# Reshaping a nanobody against a DNA methyltransferase domain

The target was a bacterial 6-O-methylguanine DNA methyltransferase, DNA binding domain protein.

Target sequence: MRMPENFDAEVYAVVAEIPAGRVVSYKQIARLVGMPDHARRVGRALAEAPAGLPCHRVVNSAGRTVPGWTRQRELLEAEGVRFKTNGCADLARCGWMEIR

Starting nanobody, numbered sequentially along the chain: EVQLVESGGGVVQPGGSLRLSCAASGFTISDGAMYWYRQAAGIERELIASISKRGSKFYVKSVKGRFTISRDNSENTMYLQMNSLRAEDTGLYYCAKRDRRRRSFPAGWGGASQYWGQGTLVTVSS

A model of the two together, with the target as the first chain:
């Protein structure tokens, strides 16, 4: 069932597959789980995500990291993600499939 | 005083099955999400399954279709049914619960506080 009761599990399944060196936006995850209008709900699911999922690989549609999570950029740069001068991850270069 | 106690580990042949239990005290298991992790030698602890407050279940790809997470609220116990076991499933299995009294930032990395059991050993060998 692709309804709200399985939504968080589907979000976690997508996030678990994001490769090192790639990023995905909340909006893209919402589209991938079949709920394209639910980008904020994706963010809520990730805020409750268990330890061990690569949540640092999720950014907003502009490539902005989570406010206040200074280590997120460090983790992404260690994996080869490039950042623009405005401080956003370069989704054009480092985006994971289905972004374009 | 939150406590989690795993049991049910043992030695089993490939293709075999085991059922792990996670007995909880100091909280009601239906009040939040709970998790199973495993740790193989030389590898960091990895998430393998979760069950949400509402009963939604998540499995990582390597165990999906073979493992089933469940809980029995009357016994305040979570379970992991492991079928079609493989040598790579060998490891120490932990249950966990999120510590909501502490700030989590982000939930999965660096800032997440979780309560852990002591682990139960599963060995899959012929």
């Amino acid at each position: 069932m692709r309804m709200p009761e399985n939504f968080d599990a589907e979000v976690y399944a997508v996030v678990a597959e994001i490769p090192a060196g790639r990023v995905v936006s909340y909006k893209q995850i919402a589209r991938l789980v079949g709920m394209p209008d639910h980008a904020r709900r994706v963010g809520r699911a990730l805020a409750e995500a268990p330890a061990g999922l690569p949540c640092h690989r999720v950014v907003n549609s502009a490539g902005r990291t989570v406010p206040g999570w200074t280590r997120q950029r460090e983790l992404l740069e260690a994996e080869g993600v490039r950042f623009k001068t405005n401080g956003c991850a370069d989704l054009a270069r480092c985006g994971w499939m289905e972004i374009r | 005083e939150v406590q989690l106690v795993e049991s049910g580990g043992g030695v089993v042949q490939p293709g075999g099955s085991l059922r792990l239990s996670c007995a909880a005290s100091g909280f009601t298991i239906s009040d939040g999400a709970m998790y199973w992790y495993r740790q193989a030698a030389g590898i960091e602890r990895e998430l393998i399954a979760s069950i949400s407050k509402r009963g939604s279940k998540f499995y990582v790809k390597s165990v999906k279709g073979r493992f089933t997470i469940s809980r029995d609220n009357s016994e305040n116990t979570m379970y992991l049914q492991m079928n079609s076991l493989r040598a790579e499933d060998t490891g120490l299995y932990y249950c966990a619960k999120r510590d909501r009294r502490r700030r989590s930032f982000p939930a999965g990395w660096g800032g997440a506080s979780q309560y852990w059991g002591q682990g139960t050993l599963v060995t899959v060998s012929s």

All structures and binding effects described here are computed predictions, not measurements.

## CDR3 and the target's loops

The first mutant was F105Y/Q114Y, in the nanobody's CDR3. F105 had rested against the target's V66, G68 and W69, while Q114 had hydrogen-bonded to the backbone of target A51. The pair was predicted to bind more tightly and became the running best.

Y105 kept only the G68 contact, whereas Y114 preserved the hydrogen bond and also lay against A51. An aromatic ring covering a small alanine could explain the gain, though the two replacements were not separated.

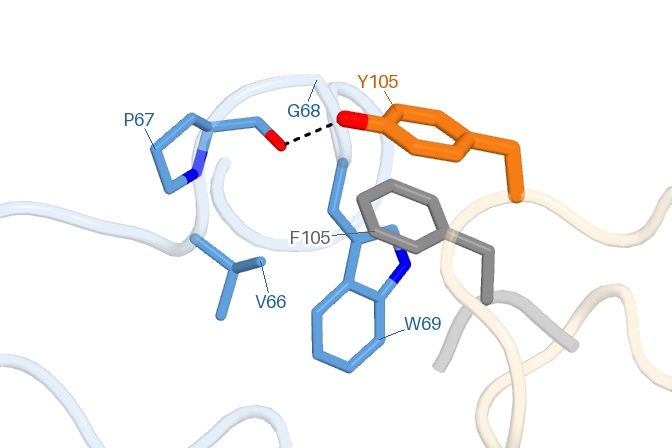
F105Y beside target V66, P67, G68 and W69, with the old side chain in gray, the new one in orange and the target's residues in blue. Each close-up shows one of several predicted models, with close polar atoms joined by dashes; some don't hold up in repeat predictions, and the text doesn't count them.

## CDR2 and CDR3 across helices and loops

Next came S52K/F58L/P106Y/Y114W. In CDR2, S52 had grazed target D8, and F58 had nestled among A9, Y12 and A13 on a target helix and L53 on a loop. In CDR3, P106 had touched target V66 and W69, and Y114 had held A51.

Computed binding went down sharply, and the mutant could not be placed reliably on the target. Losing the ring at position 58 may have mattered, but any of the replacements could have contributed.

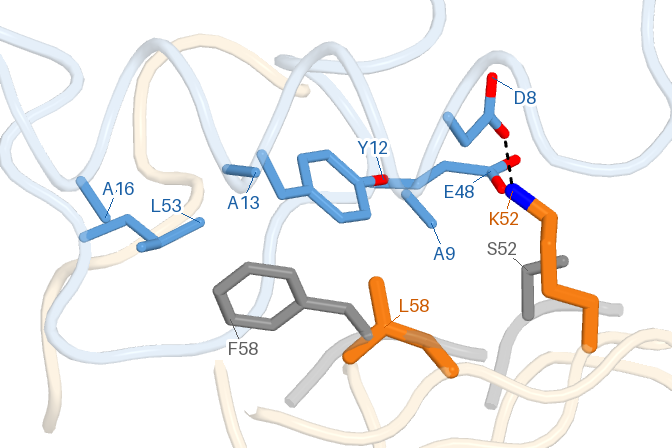
F58L and S52K, with target residues including D8, A9, Y12, A13 and L53.

K57A/R98S/Y105F/Y114Q reversed both earlier tyrosine replacements, which faced target G68 and A51, and shortened two basic side chains. K57 had only brushed target A9, while R98 had hydrogen-bonded to the backbone of target A49. The combination was predicted to be very damaging, with no clear binding arrangement. Serine probably could not span the distance that arginine did, although the reversals confound that reading.

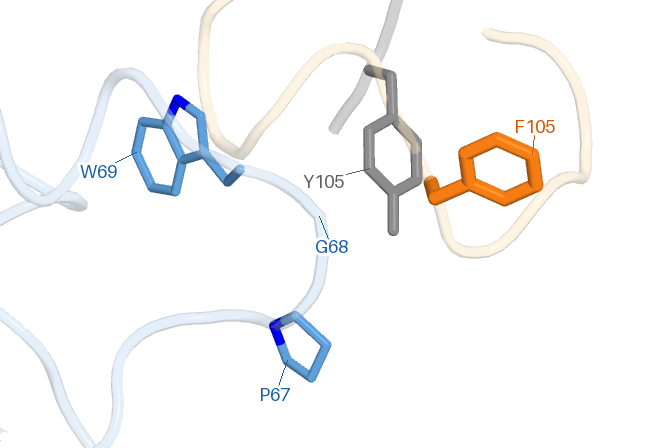
Y105F near target P67, G68 and W69, with the mutant laid onto the earlier design's pose.

F58N/W109M changed two aromatic residues: F58 at the helix, and W109, which had spread across target L46, A47, C55, V66 and W69. It was predicted to bind far more weakly, and its contacts were too uncertain to read. Polar asparagine seems a poor match for the largely nonpolar patch under F58, and methionine offers less surface than tryptophan.

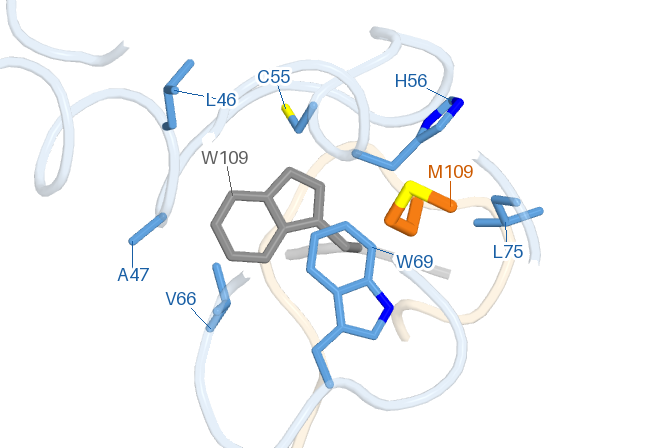
W109M among target L46, A47, C55, H56, V66, W69 and L75.

Y105N, on its own, replaced the CDR3 ring that leaned on target G68. It was predicted to be tolerated, with binding about level, and the running best stayed as it was. N105 made no lasting contact with the target, which suggests that the tyrosine had contributed little in this design.

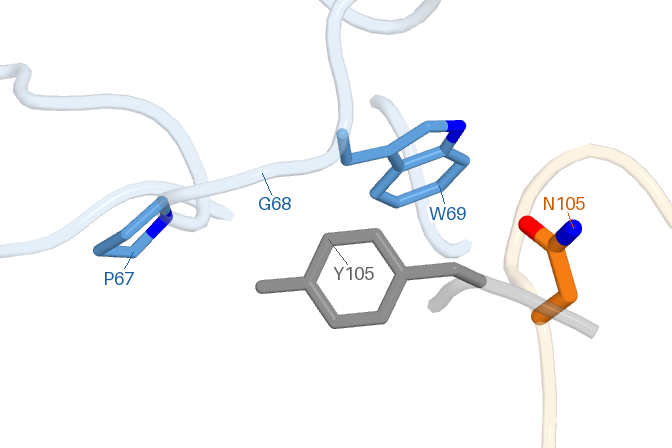
Y105N next to target P67, G68 and W69.

## Around target E48 to A51 and the A9 helix

In Y35F/F58L, the CDR1 residue Y35 lost its hydroxyl. It had hydrogen-bonded to the backbone of target E48 and touched P50, while F58 had occupied its patch around target Y12. The pair was predicted to destabilize the complex greatly, and no dependable pose emerged. The cost could have come from the missing hydrogen-bond donor, from leucine's smaller surface, or from both.

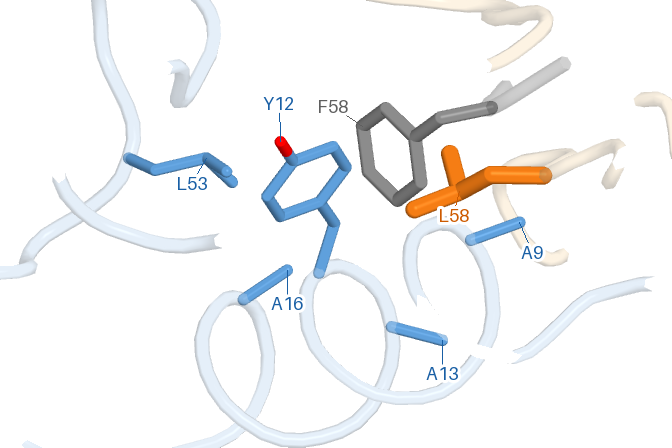
F58L facing target A9, Y12, A13, A16 and L53.

R100L/Y114E altered two CDR3 contacts, the salt bridge from R100 to target E48 and the hold of Y114 on target A51. Computed binding fell steeply, leaving the bound geometry unresolved. Removing a positive charge and adding a negative one plausibly suited this stretch badly, given the acidic E48.

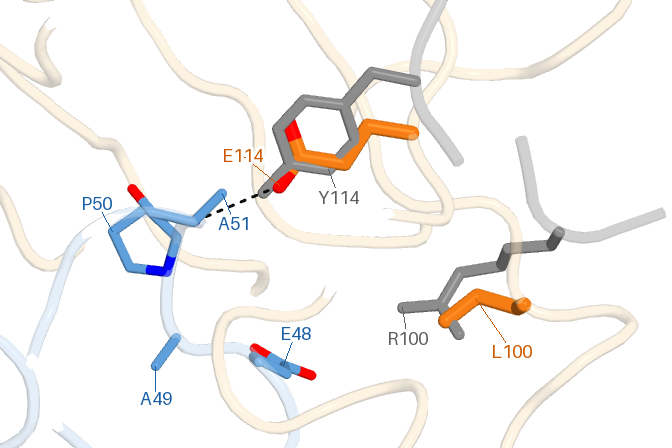
R100L and Y114E along target E48, A49, P50 and A51.

S56T/Y114T put threonine at two positions that had hydrogen-bonded to the target's backbone, S56 at A9 and Y114 at A51. This was predicted to be very harmful, and the model offered no trustworthy contacts. Threonine keeps a hydroxyl, but its extra methyl may crowd a site that fits serine, and it has much less reach than tyrosine.

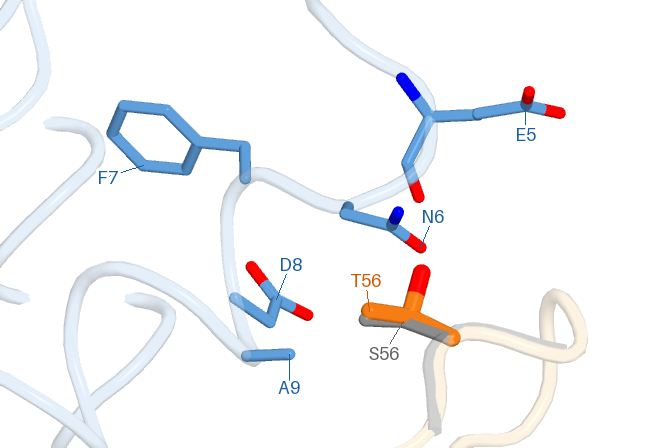
S56T beside target E5 through A9, with the mutant superimposed on the earlier design's pose.

F58G/G108L removed one side chain and added another. F58 had covered the patch around target Y12, while G108 in CDR3 had lightly touched target A47 and A49. The mutant was predicted to bind much more weakly and had no well-defined position on the target. Glycine would leave the nonpolar patch bare, and leucine may not fit where the loop had used glycine.

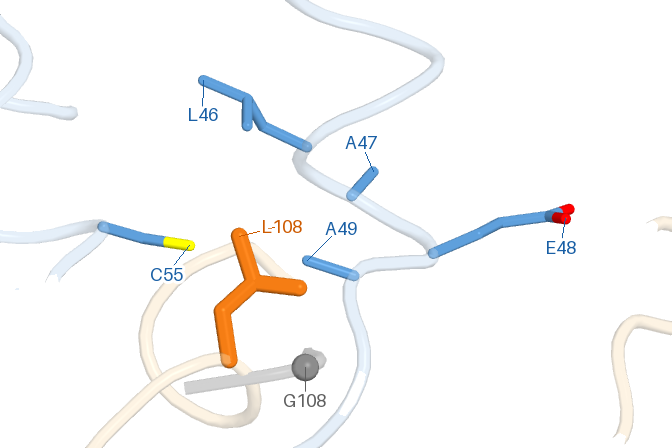
G108L near target L46, A47, E48, A49 and C55.

S56T/P106T changed the serine bonded to the backbone of target A9, along with the proline lying against target V66 and W69. Computed binding dropped a long way, with no convincing pose to inspect. The recurrence of S56T casts suspicion on it, but losing proline's rigidity could also have disturbed CDR3.

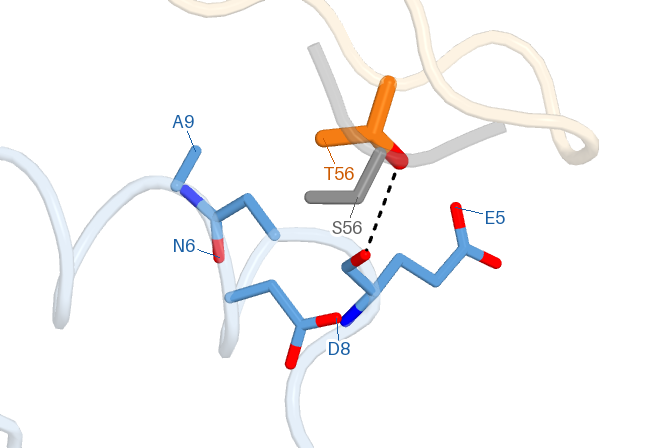
S56T with target E5, N6, D8 and A9.

F58H/G108I returned to the phenylalanine on the target's helix and the glycine beside target A47 and A49. It was predicted to be severely damaging, and the nanobody's placement became uncertain. Histidine is aromatic but smaller and more polar than phenylalanine, while branched isoleucine restricts a backbone far more than glycine does. Either difference might have been responsible.

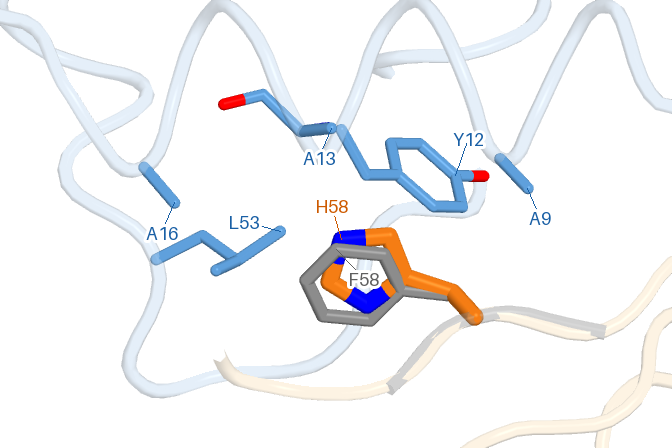
F58H by target A9, Y12, A13, A16 and L53, with the mutant overlaid on the earlier design's pose.

## Target D8, R41 and the CDR3 loop

The running best was still F105Y/Q114Y when S52N was tried. This CDR2 serine had made only glancing contact with target D8. The replacement was predicted to be advantageous and was carried forward.

N52 formed a hydrogen bond to D8. Asparagine reaches a little farther than serine, and its amide can donate to a carboxylate, so it probably turned a near miss into a useful contact.

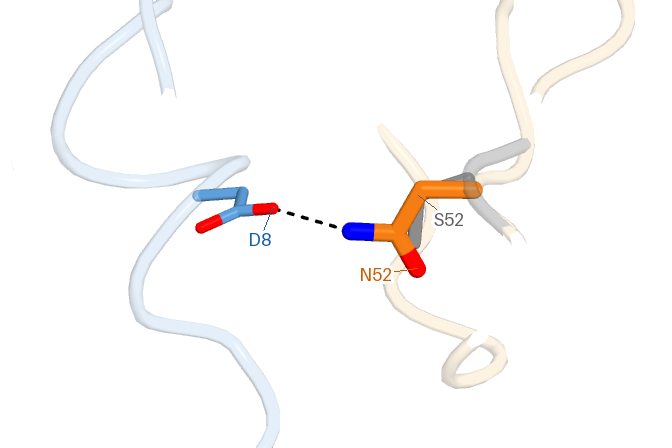
S52N beside target D8.

R54D/W109G/G110P/S113E followed. In CDR2, R54 had formed a salt bridge with target D8 while sitting near the like-charged target R41. In CDR3, W109 had by now been resting on target C55 and W69, G110 had skimmed target A51, and S113 had lacked a steady partner. Computed binding went up, and all four replacements joined the running best.

D54 reversed the charge pattern, forming a salt bridge with R41 while lying near the like-charged D8. G109 and E113 had no stable contacts, and P110 still only skimmed A51. Elsewhere, N52 gained a hydrogen bond to target Y12, R100 regained its salt bridge to target E48, and P106 settled against target C55. Moving glycine and proline within CDR3 may have reshaped the loop enough to offset the lost tryptophan, but no single replacement can take the credit.

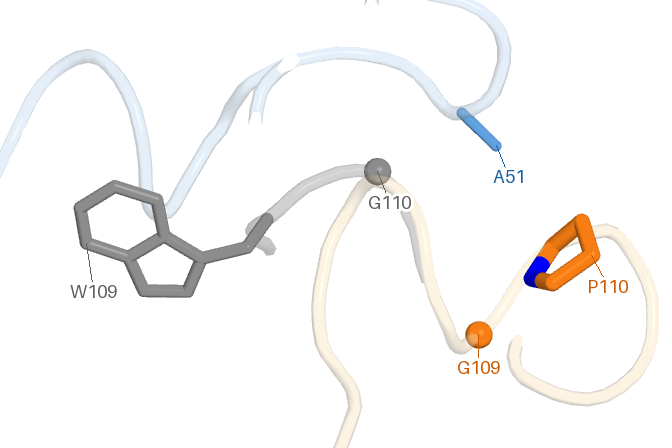
W109G and G110P near target A51, with the old binder laid onto the new pose.

## CDR2 at the helix face

F58V changed only the residue seated among target A9, Y12, A13 and L53. It was predicted to destabilize the complex severely, and no reliable bound structure remained. Here the loss could be assigned to position 58 alone. Valine is also hydrophobic, so the patch appears to need the reach and flat shape of phenylalanine as well as its nonpolar character.

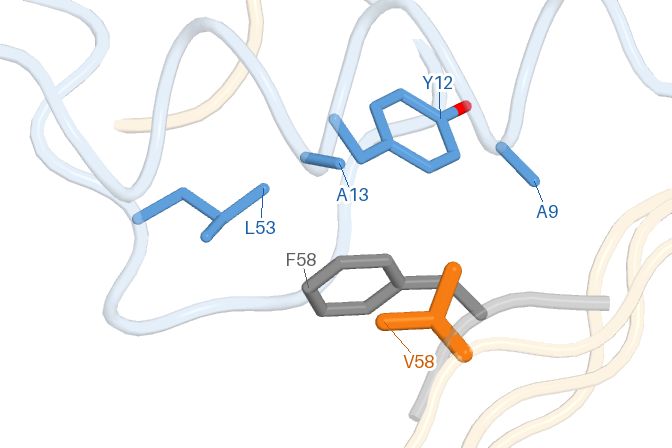
F58V against target A9, Y12, A13 and L53.

S56Q/F58W enlarged both that residue and the serine bonded to the backbone of target A9. The mutant was predicted to bind far more weakly, with no interpretable pose. Tryptophan may have been too bulky for the patch, or glutamine too long to reproduce serine's close hydrogen bond.

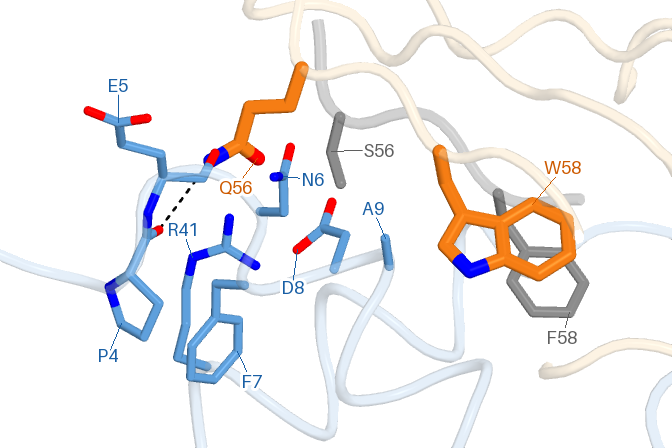
S56Q and F58W with target P4 through A9 and R41.

## CDR3 at target E48, A51 and G68

R100Y replaced the arginine that formed a salt bridge with target E48. It was predicted to be harmless but brought no clear gain, so the running best kept arginine. Y100 hydrogen-bonded to E48 and lay against it, apparently making up for the lost charge pair.

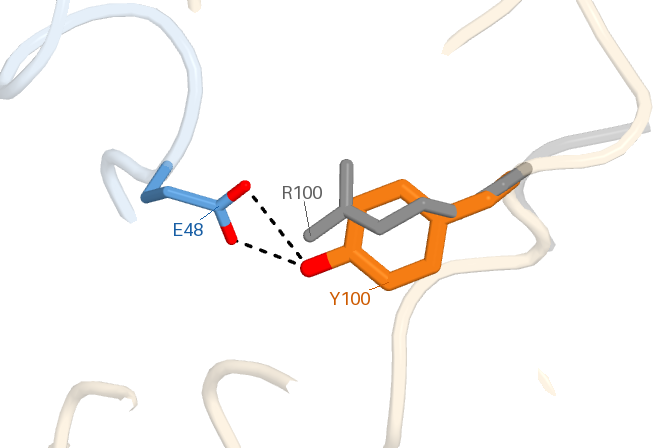
R100Y beside target E48.

Y105P/Y114F changed two CDR3 tyrosines. In the running best, Y105 had touched target V66, G68 and W69 and hydrogen-bonded to the G68 backbone. Y114 had rested on target A51 and bonded to its backbone. The pair was predicted to be highly damaging and was not kept.

Both hydrogen bonds disappeared. P105 touched only W69, and F114 stayed against A51. The wider interface shifted too: the nanobody's L47, F58 and P106 lost contact with target L53, A13 and C55, respectively, while S56, P106 and P110 picked up target D8, V66 and L75. The missing hydroxyl at 114 or a proline-induced change in the loop could each account for the loss.

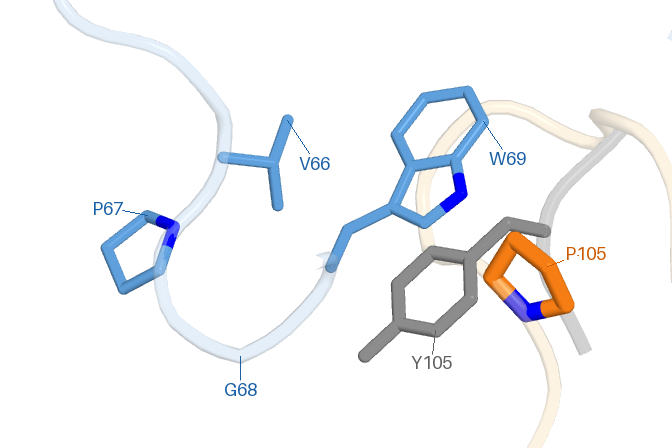
Y105P alongside target V66, P67, G68 and W69.

## The whole interface

The best design overall carried S52N/R54D/F105Y/W109G/G110P/S113E/Q114Y. It was predicted to bind far more tightly than the starting nanobody, although confidence in its modelled interface was only moderate.

Final sequence: EVQLVESGGGVVQPGGSLRLSCAASGFTISDGAMYWYRQAAGIERELIASINKDGSKFYVKSVKGRFTISRDNSENTMYLQMNSLRAEDTGLYYCAKRDRRRRSYPAGGPGAEYYWGQGTLVTVSS

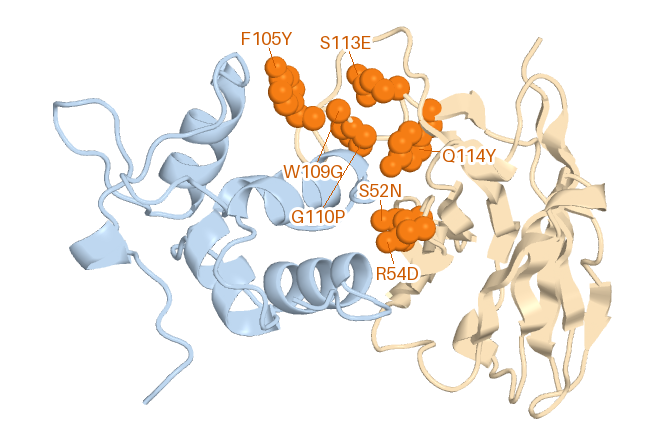
The final complex, with the target in pale blue, the nanobody in pale orange and the side chains that differ from the start as orange spheres.

The predictions most clearly favor phenylalanine at nanobody position 58, against target A9, Y12, A13 and L53. Every mutant that changed it fared much worse, though only valine was tested alone. Nearby, they favor asparagine at 52 for hydrogen bonds to target D8 and Y12, and probably a small serine at 56 for the A9 backbone. Aspartate at 54, paired with target R41, was favored as part of a group.

Along target E48 to A51, the favored design used side chains that can hydrogen-bond to backbone: Y35, R98, Y114 and the framework's Y37. Position 100 could engage E48 with either arginine or tyrosine. The framework also supplied L47 against target P50 and L53, and K61 opposite target E17. Large rings at 105 and 109 looked less essential, since Y105N was tolerated in an earlier design and W109 was lost within a favorable group.

The predictions argue against changing the size or polarity of F58. With less certainty, because these replacements came in combinations, they also argue against enlarging S56 or G108, replacing P106, putting proline at 105, and removing the groups through which Y35, R98 and Y114 reach the target's backbone.